A nanobody against the DNA-binding domain of a bacterial methyltransferase-family protein

A loop glutamine, able both to donate and to accept hydrogen bonds, lies within reach of all three binding loops (CDRs) of a 126-residue nanobody. It belongs to the target, a methylated-DNA-[protein]-cysteine S-methyltransferase DNA binding domain-containing protein from Gammaproteobacteria. Every structure and every effect on binding here is computed from a predicted interface, not measured.

Target sequence: MDLSSLKPQAILTTVNSIPEGRLSSYGKIAAAAGLPQNARLVGQVLKHLPKDSQIPWHRVLNAQGNISFPKDSPSYQRQQAALMNEGHPKTLSKSHFLQNIWPS

Starting nanobody: EVQLVESGGGVVQPGGSLRLSCAASGFKLSLYNMYWYRQAAGIERELIASIATNGTTYYVDSVKGRFTISRDNSENTMYLQMNSLRAEDTGLYYCARPKGSGYSTRNVPPSAMGYWGQGTLVTVSS

Folding the sequences together gives this model.
């Protein structure tokens, strides 16, 4: 995947705009990027980021407000730790997700 | 292979200007927070400016208002515009990229960087 192409760049620009302490979803990012039917592409773009990138991919959750990786995976643990560092609870609730969702 | 190459250093009079460049290869510059450090003789490298993935910038007090960090993602190059140069600005200037994630734009020590350029010398002659 070429991350410099038009659609990946629109997605990355949108993800970069999520404020610290706020959350989003793949579908919300897709819509905000002008690609409302491309939630799957958002996931693919974020998956292709280098692991040490400072793009705030950790702020993007599934529609239920959950981390999409398997719970026992290293990727789950990295995302959970990053979210906790921004003041989110270890266990994310739907109400917490809805209270902090960006865009509002 | 990750490489950073600084250029644009030289000799300038006090009050003068220089524009430094940091050409990156082997990675996409826009995916990382990027940092400028400087090193005066006999002193450890010190952070002077940084730019986050979202374009937010940080400057230490001694350069704030005189230096401007920027980047051009299409050229994969970061810049440092240095205006109103002073003798105290003399030193080697390095661009750097972190090893690992989670670093902010502020108070990031040189030990957090995994990749450095070879530096470009700036001399402000009185």
């Amino acid at each position: 995947m070429d991350l410099s192409s038009l659609k990946p760049q629109a997605i990355l620009t949108t993800v970069n705009s999520i404020p610290e302490g706020r959350l989003s979803s793949y579908g919300k990012i897709a819509a905000a990027a002008g690609l409302p039917q491309n939630a799957r592409l958002v996931g693919q773009v974020l998956k292709h980021l280098p692991k040490d990138s400072q793009i705030p991919w950790h702020r993007v959750l599934n529609a239920q407000g959950n981390i999409s990786f398997p719970k026992d995976s290293p990727s789950y643990q990295r995302q959970q730790a990053a979210l906790m560092n921004e003041g989110h609870p270890k266990t994310l609730s739907k109400s917490h997700f809805l209270q902090n969702i960006w865009p509002s | 292979e990750v490489q950073l190459v600084e250029s644009g250093g030289g000799v300038v009079q006090p009050g003068g200007s220089l524009r430094l460049s940091c050409a990156a290869s082997g990675f996409k510059l826009s995916l990382y927070n990027m940092y400028w450090y400087r090193q005066a003789a006999g002193i450890e490298r010190e952070l002077i400016a940084s730019i986050a993935t979202n374009g937010t910038t940080y400057y230490v007090d001694s350069v704030k208002g005189r230096f401007t960090i920027s980047r051009d993602n299409s050229e994969n190059t970061m810049y440092l515009q240095m205006n109103s140069l002073r003798a105290e600005d003399t030193g080697l200037y390095y661009c750097a990229r972190p090893k690992g994630s989670g670093y902010s734009t502020r108070n990031v020590p040189p030990s957090a960087m995994g990749y450095w350029g070879q530096g470009t010398l700036v001399t402000v002659s009185s």

Numbering runs sequentially along each chain, without an antibody scheme. The glutamine is target Gln54. At the start, nanobody CDR1 lies along target residues Leu49 to Ile55, CDR2 meets the target's helical Asn16, and CDR3 Arg97 forms a salt bridge with target Asp52. All edits are to the nanobody, and each mutant is compared with its parent, the best design so far.

(1) The Ser104→Phe, Asn107→Ser mutant looks like a large step backward in predicted binding. Neither CDR3 residue has a steady target contact in the parent, yet the mutant cannot be placed on the target with confidence. The contacts do not explain the loss.

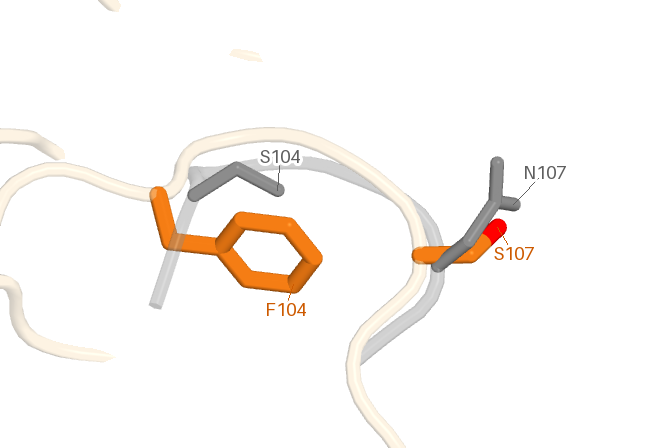
Ser104→Phe and Asn107→Ser on the parent's pose, with old side chains gray and new ones orange; target residues, blue in other close-ups, are too distant to draw. In every panel, a dashed line is a polar contact in that particular model; a bond that most other predictions lack is treated as absent in the text.

(2) Asn54→Thr is predicted to strongly disfavor complex formation. The parent's CDR2 asparagine rests against target Asn16, while the mutant has no reliable pose. Threonine is shorter and branches next to the backbone, so it may fit poorly where two amides meet.

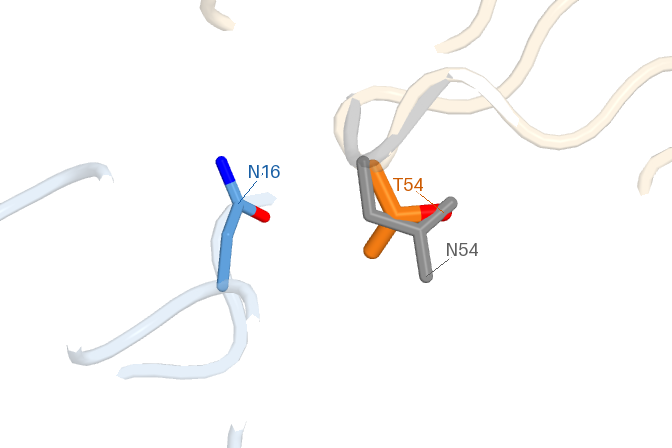
Asn54→Thr on the parent's pose, beside target Asn16.

(3) Thr53→Ser with Ser101→Leu seems to hurt modelled binding badly. In the parent, CDR2 Thr53 hydrogen-bonds to target Asn16 through backbone and side chain and packs against target Gln54 and Ile55, while CDR3 Ser101 touches target Asp52. No convincing complex emerges. The lost methyl group, the added leucine bulk or both could be responsible.

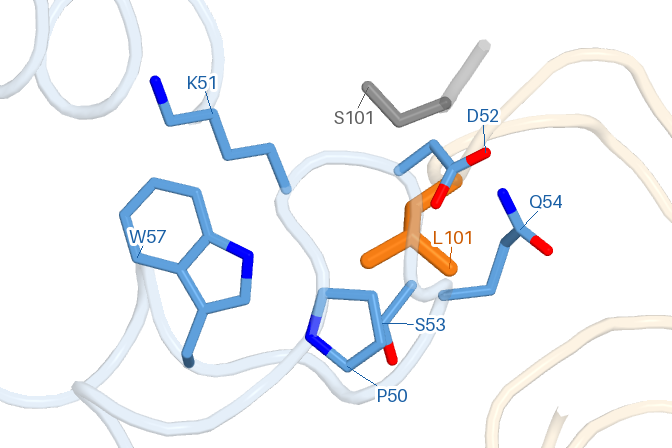
Ser101→Leu on the parent's pose, with target Pro50 to Gln54 and Trp57.

(4) Predicted affinity after Tyr32→Pro and Thr53→Leu turns out far lower. CDR1 Tyr32 ordinarily lies against target Pro50, Asp52 and Ser53 and hydrogen-bonds to the aspartate. The edits remove a hydrogen-bonding hydroxyl from each of two loops, and proline also constrains the backbone. The mutant's placement is uncertain, and neither edit can be blamed alone.

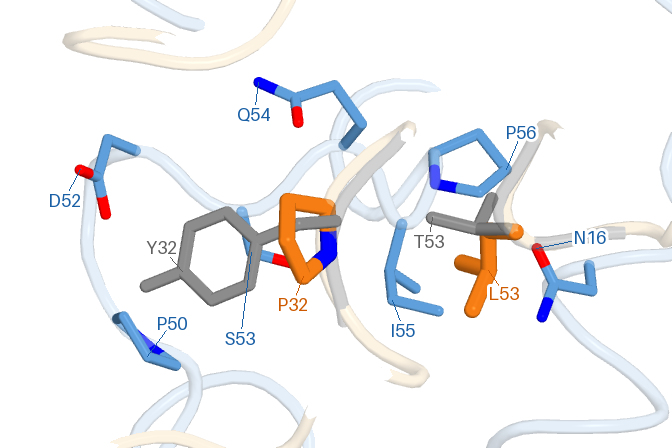
Tyr32→Pro and Thr53→Leu on the parent's pose, with target Asn16, Pro50 and Asp52 to Pro56.

(5) In the calculation, Val108→Thr appears to boost binding, and it is carried forward. Neither side chain at this CDR3 position touches the target steadily, and nanobody Thr53 even loses its backbone hydrogen bond to target Asn16. The contacts leave the gain unexplained, although a polar group of similar shape might suit the loop better.

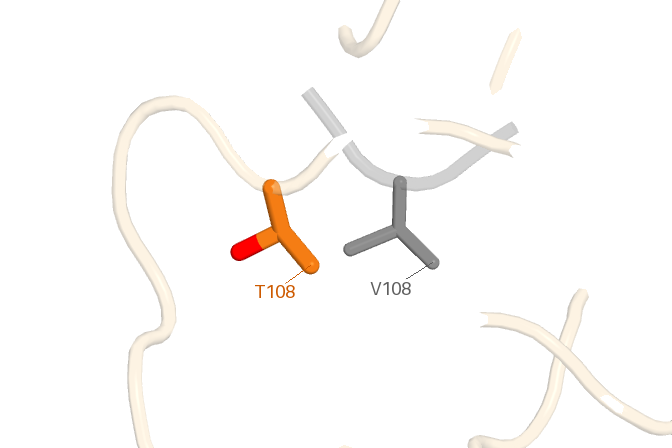
Val108→Thr, with no target residue near enough to draw.

(6) The Gly102→Lys mutant looks about level with the parent in predicted binding and is not kept. The CDR3 glycine only grazes target Gln54, whereas lysine makes a backbone hydrogen bond to it. That bond does not involve the new charged group, which finds no partner.

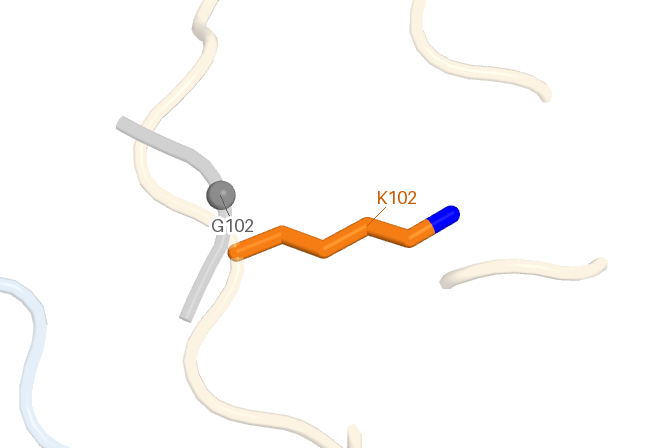
Gly102→Lys, shown without target residues.

(7) Leu31→Tyr is expected to strongly favor complex formation, and it joins the parent. This CDR1 position keeps its backbone hydrogen bonds to target Ser53 and Gln54 and its packing against target Pro50 and Ile55. The ring also reaches target Leu3, Leu12 and Leu49. A broad aromatic side chain probably covers this hydrophobic patch more fully than leucine can.

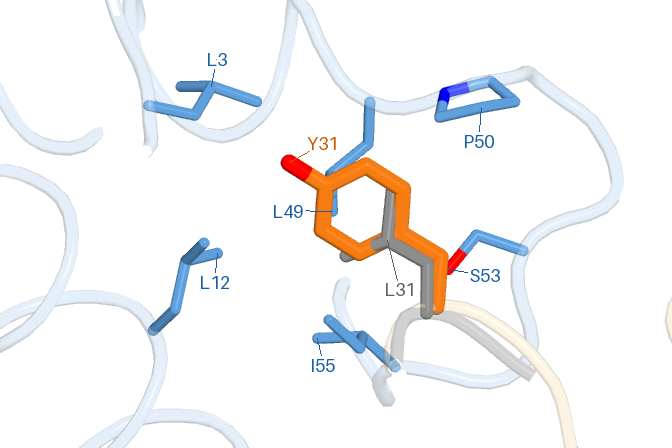
Leu31→Tyr among target Leu3, Leu12, Leu49, Pro50, Ser53 and Ile55.

(8) Tyr31→Leu with Tyr103→Val seems to hurt predicted binding. Position 31 gives up the three target leucines, while CDR3 position 103 merely brushes target Gln54 before and after. Given mutant 7, the loss of the ring at 31 is the likelier cause, though the valine may contribute.

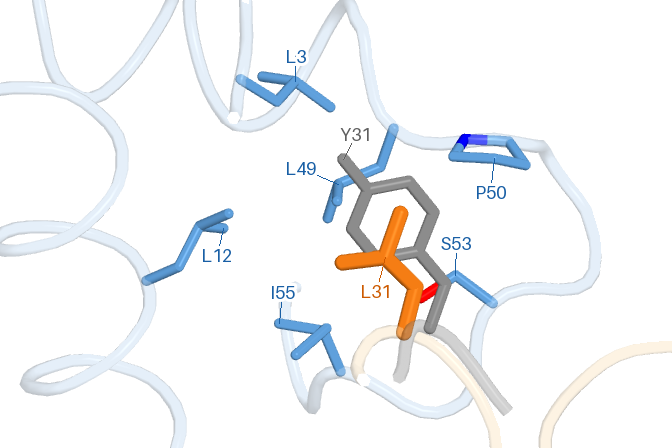
Tyr31→Leu with target Leu3, Leu12, Leu49, Pro50, Ser53 and Ile55.

(9) Computed affinity following Tyr32→Thr is far lower. The parent's contacts with target Pro50, Asp52 and Ser53 give way to a complex with no dependable geometry. Threonine retains a hydroxyl, but presumably holds it too close to the backbone to replace the one on tyrosine.

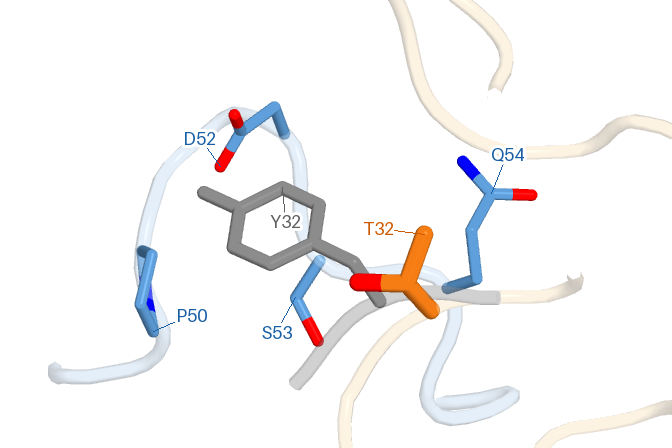
Tyr32→Thr beside target Pro50, Asp52, Ser53 and Gln54.

(10) As modelled, Tyr32→Phe appears to compromise binding severely. The ring still meets target Pro50, Asp52 and Ser53, but the hydrogen bond to Asp52 disappears, as does the packing of nanobody Pro98 against target Gln54. Since the edit removes only a hydroxyl, that group's bond to the aspartate probably accounts for much of the value of Tyr32.

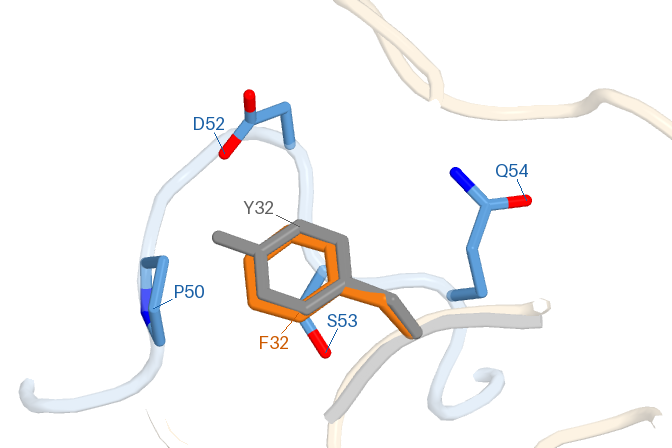
Tyr32→Phe beside target Pro50, Asp52, Ser53 and Gln54.

(11) The Tyr31→Leu, Ser101→Gly mutant looks like a step backward in predicted affinity. Leucine keeps target Leu49 this time but loses target Leu3 and Leu12, and position 101 makes only glancing contact in either form. New hydrogen bonds from nanobody Thr53 and Gly102 to target Gln54 apparently do not make up for the smaller hydrophobic contact.

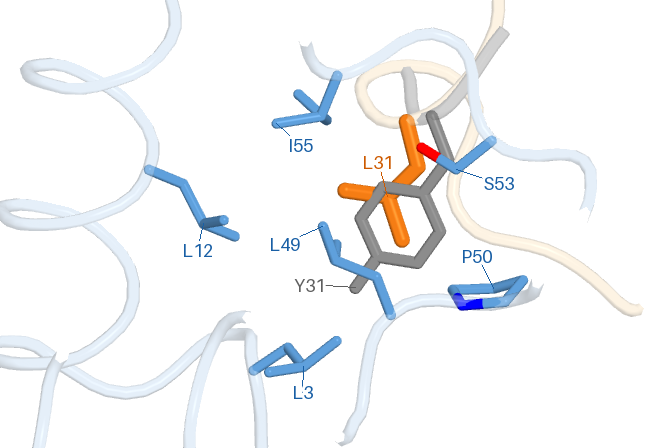
Tyr31→Leu with target Leu3, Leu12, Leu49, Pro50, Ser53 and Ile55.

(12) Tyr31→Met is predicted to weigh heavily against complex formation. The parent's ring spans five nonpolar target residues, while the mutant yields no trustworthy pose. Methionine and leucine are both hydrophobic and both fall short, which suggests that the patch also calls for the size and rigidity of a ring.

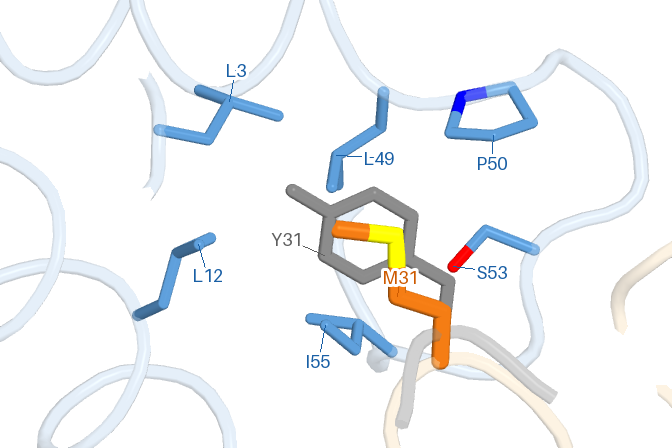
Tyr31→Met among target Leu3, Leu12, Leu49, Pro50, Ser53 and Ile55.

(13) Tyr32→Gln with Tyr103→Arg seems to hurt computed binding greatly. Glutamine hydrogen-bonds to the backbone of target Asp52 but lacks the ring's packing. Its CDR1 neighbors loosen too, with Tyr31 leaving target Leu3 and Asn33 losing its backbone bond to target Gln54. In CDR3, Arg103 and Gly102 gain backbone bonds to Gln54, and Ser101 reaches target Trp57. The single edits at 32 suggest that the CDR1 losses dominate.

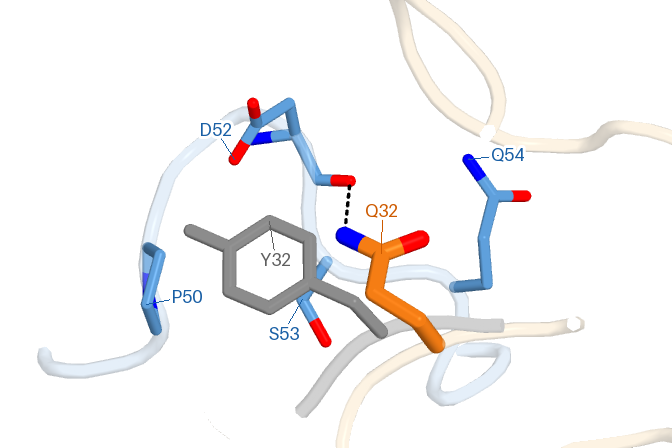
Tyr32→Gln beside target Pro50, Asp52, Ser53 and Gln54.

(14) Predicted affinity following Ser30→Phe and Tyr103→Phe turns out higher, and both edits enter the parent. The old residues scarcely touch the target. Now CDR1 Phe30 lies against target Leu12 and Ile55, and CDR3 Phe103 against target Gln54, Trp57, His58 and Ala82. Nanobody Ser101 gains a hydrogen bond to target Arg78, and Thr53 recovers its backbone bond to target Asn16, while nanobody Tyr31 and Tyr32 release target Ile55 and Pro50, respectively. Added nonpolar burial plausibly explains the gain, which belongs to the pair.

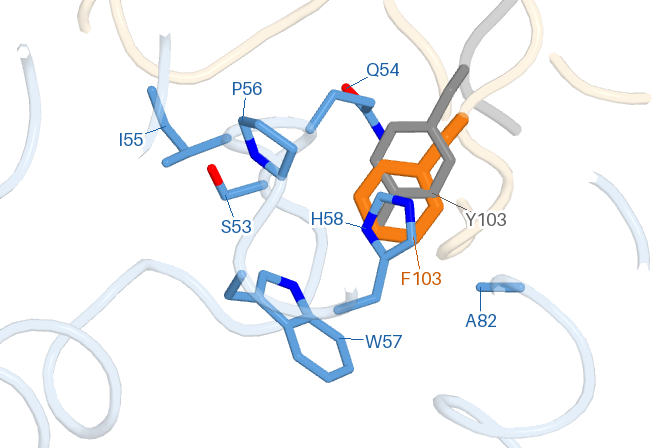
Tyr103→Phe with target Ser53 to His58 and Ala82.

(15) In the prediction, Tyr31→Leu with Thr53→Ile appears to compromise binding sharply. One edit removes the ring from target Leu3, Leu49 and Pro50, and the other removes the hydroxyl that bonds to target Asn16. No well-defined complex remains. Earlier Leu31 designs can hold a pose, so isoleucine may add to the damage, but it is not tested alone.

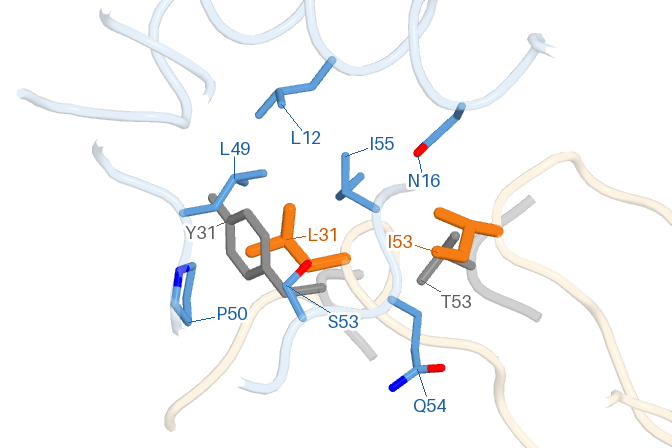
Tyr31→Leu and Thr53→Ile with target Leu12, Asn16, Leu49, Pro50 and Ser53 to Ile55.

(16) The Phe103→Thr mutant looks like a setback for modelled binding. Threonine only skims target Gln54 and leaves target Trp57, His58 and Ala82. Nanobody Ser101 shifts from target Arg78 to Asp52, and nanobody Gly102 loses its bond to Gln54, although Tyr31 regains target Ile55. The phenyl ring seems both to cover its own patch and to position the neighboring loop residues.

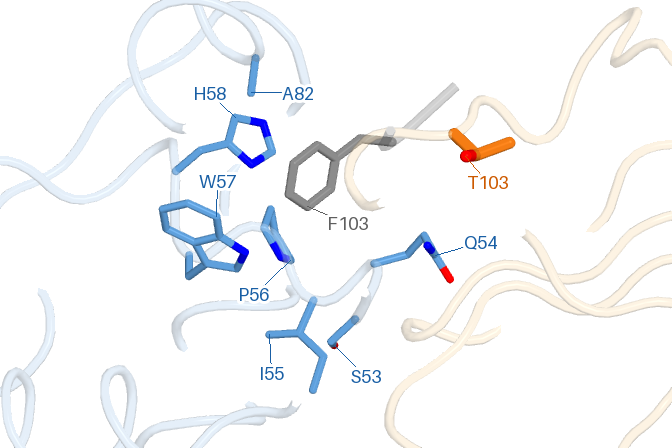
Phe103→Thr with target Ser53 to His58 and Ala82.

(17) Ser101→Gln is expected to leave complex formation essentially unaffected, and the parent stands. Serine packs against target Arg78 and hydrogen-bonds to it, whereas glutamine makes only marginal contact. That hydrogen bond therefore seems to be worth little, perhaps because water can replace it.

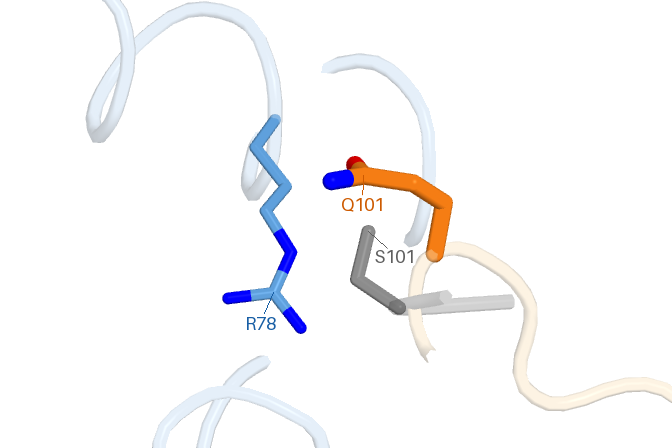
Ser101→Gln beside target Arg78.

(18) Asn54→His seems to hurt predicted binding severely. Histidine still rests against target Asn16, while nanobody Ser101 loses its contacts with target Arg78. Mutant 17 tolerates a similar loss, so the contacts do not account for so large a drop. The ring may simply be a poor substitute for a compact amide.

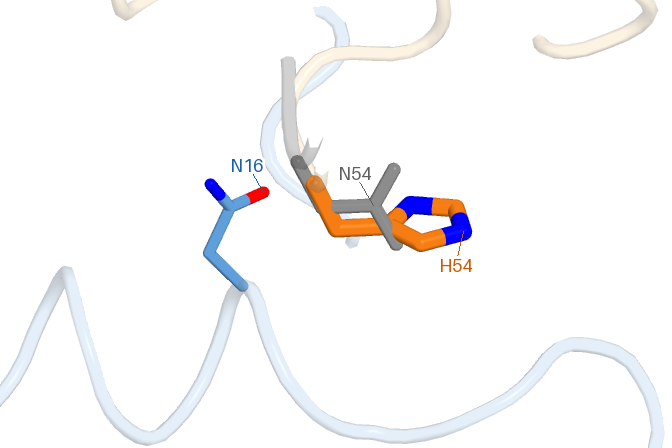
Asn54→His beside target Asn16.

(19) Computed affinity following Asn54→Met turns out lower. Methionine keeps the contact with target Asn16 and adds one with target Ser17, so touching more residues is not in itself a gain. With threonine and histidine also disfavored, this position appears to prefer the particular shape and polarity of asparagine.

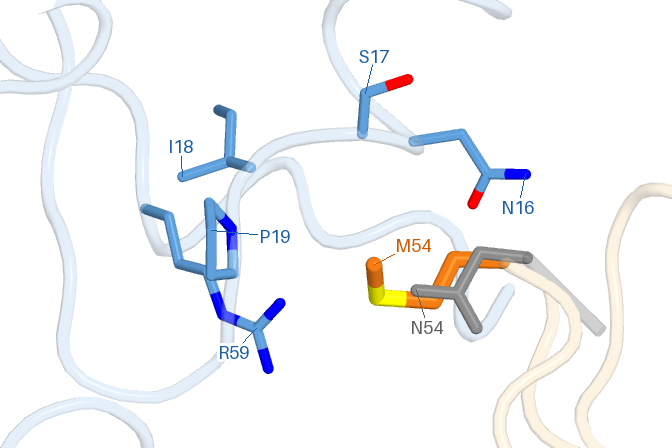
Asn54→Met with target Asn16, Ser17, Ile18, Pro19 and Arg59.

The best design overall is mutant 14, which carries Ser30→Phe, Leu31→Tyr, Tyr103→Phe and Val108→Thr. Its interface is modelled with confidence, and its predicted binding is far better than that of the start.

Final nanobody: EVQLVESGGGVVQPGGSLRLSCAASGFKLFYYNMYWYRQAAGIERELIASIATNGTTYYVDSVKGRFTISRDNSENTMYLQMNSLRAEDTGLYYCARPKGSGFSTRNTPPSAMGYWGQGTLVTVSS

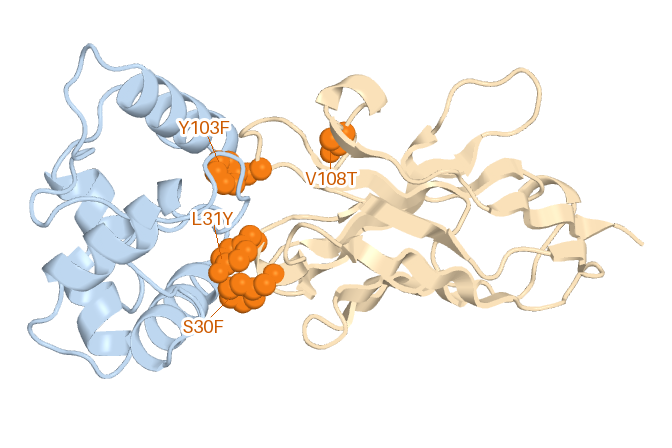
The final complex, with the target pale blue, the nanobody pale orange and the side chains that differ from the start as orange spheres.

The predictions favor a binder that holds the target's Asp52 to Gln54 loop with hydrogen bonds and sets aromatic rings on the surfaces around it. Target Gln54 engages the nanobody backbone at positions 31, 33, 100 and 102. Nanobody Arg97 and Arg106 add salt bridges to target Asp52 and Glu20, though neither is tested by an edit.

The clearest side-chain preferences lie in CDR1. Position 31 favors tyrosine over leucine or methionine against target Leu3, Leu49 and Pro50. Position 32 favors tyrosine with its hydroxyl directed at target Asp52, and even phenylalanine is a poor replacement. In CDR3, phenylalanine at 103 does better than threonine beside target Trp57, His58 and Ala82. Nanobody Phe30 covers target Leu12 and Ile55 but is tested only together with Phe103, and Thr108 helps without any steady contact.

In CDR2, the predictions favor keeping Asn54 opposite target Asn16, and probably Thr53, which is changed only in double mutants. Nanobody positions 101 and 102 are more forgiving, accepting glutamine and lysine, respectively. The edits to avoid are those that trade the interface rings for nonaromatic side chains, remove the Tyr32 hydroxyl or disturb the small polar pair in CDR2.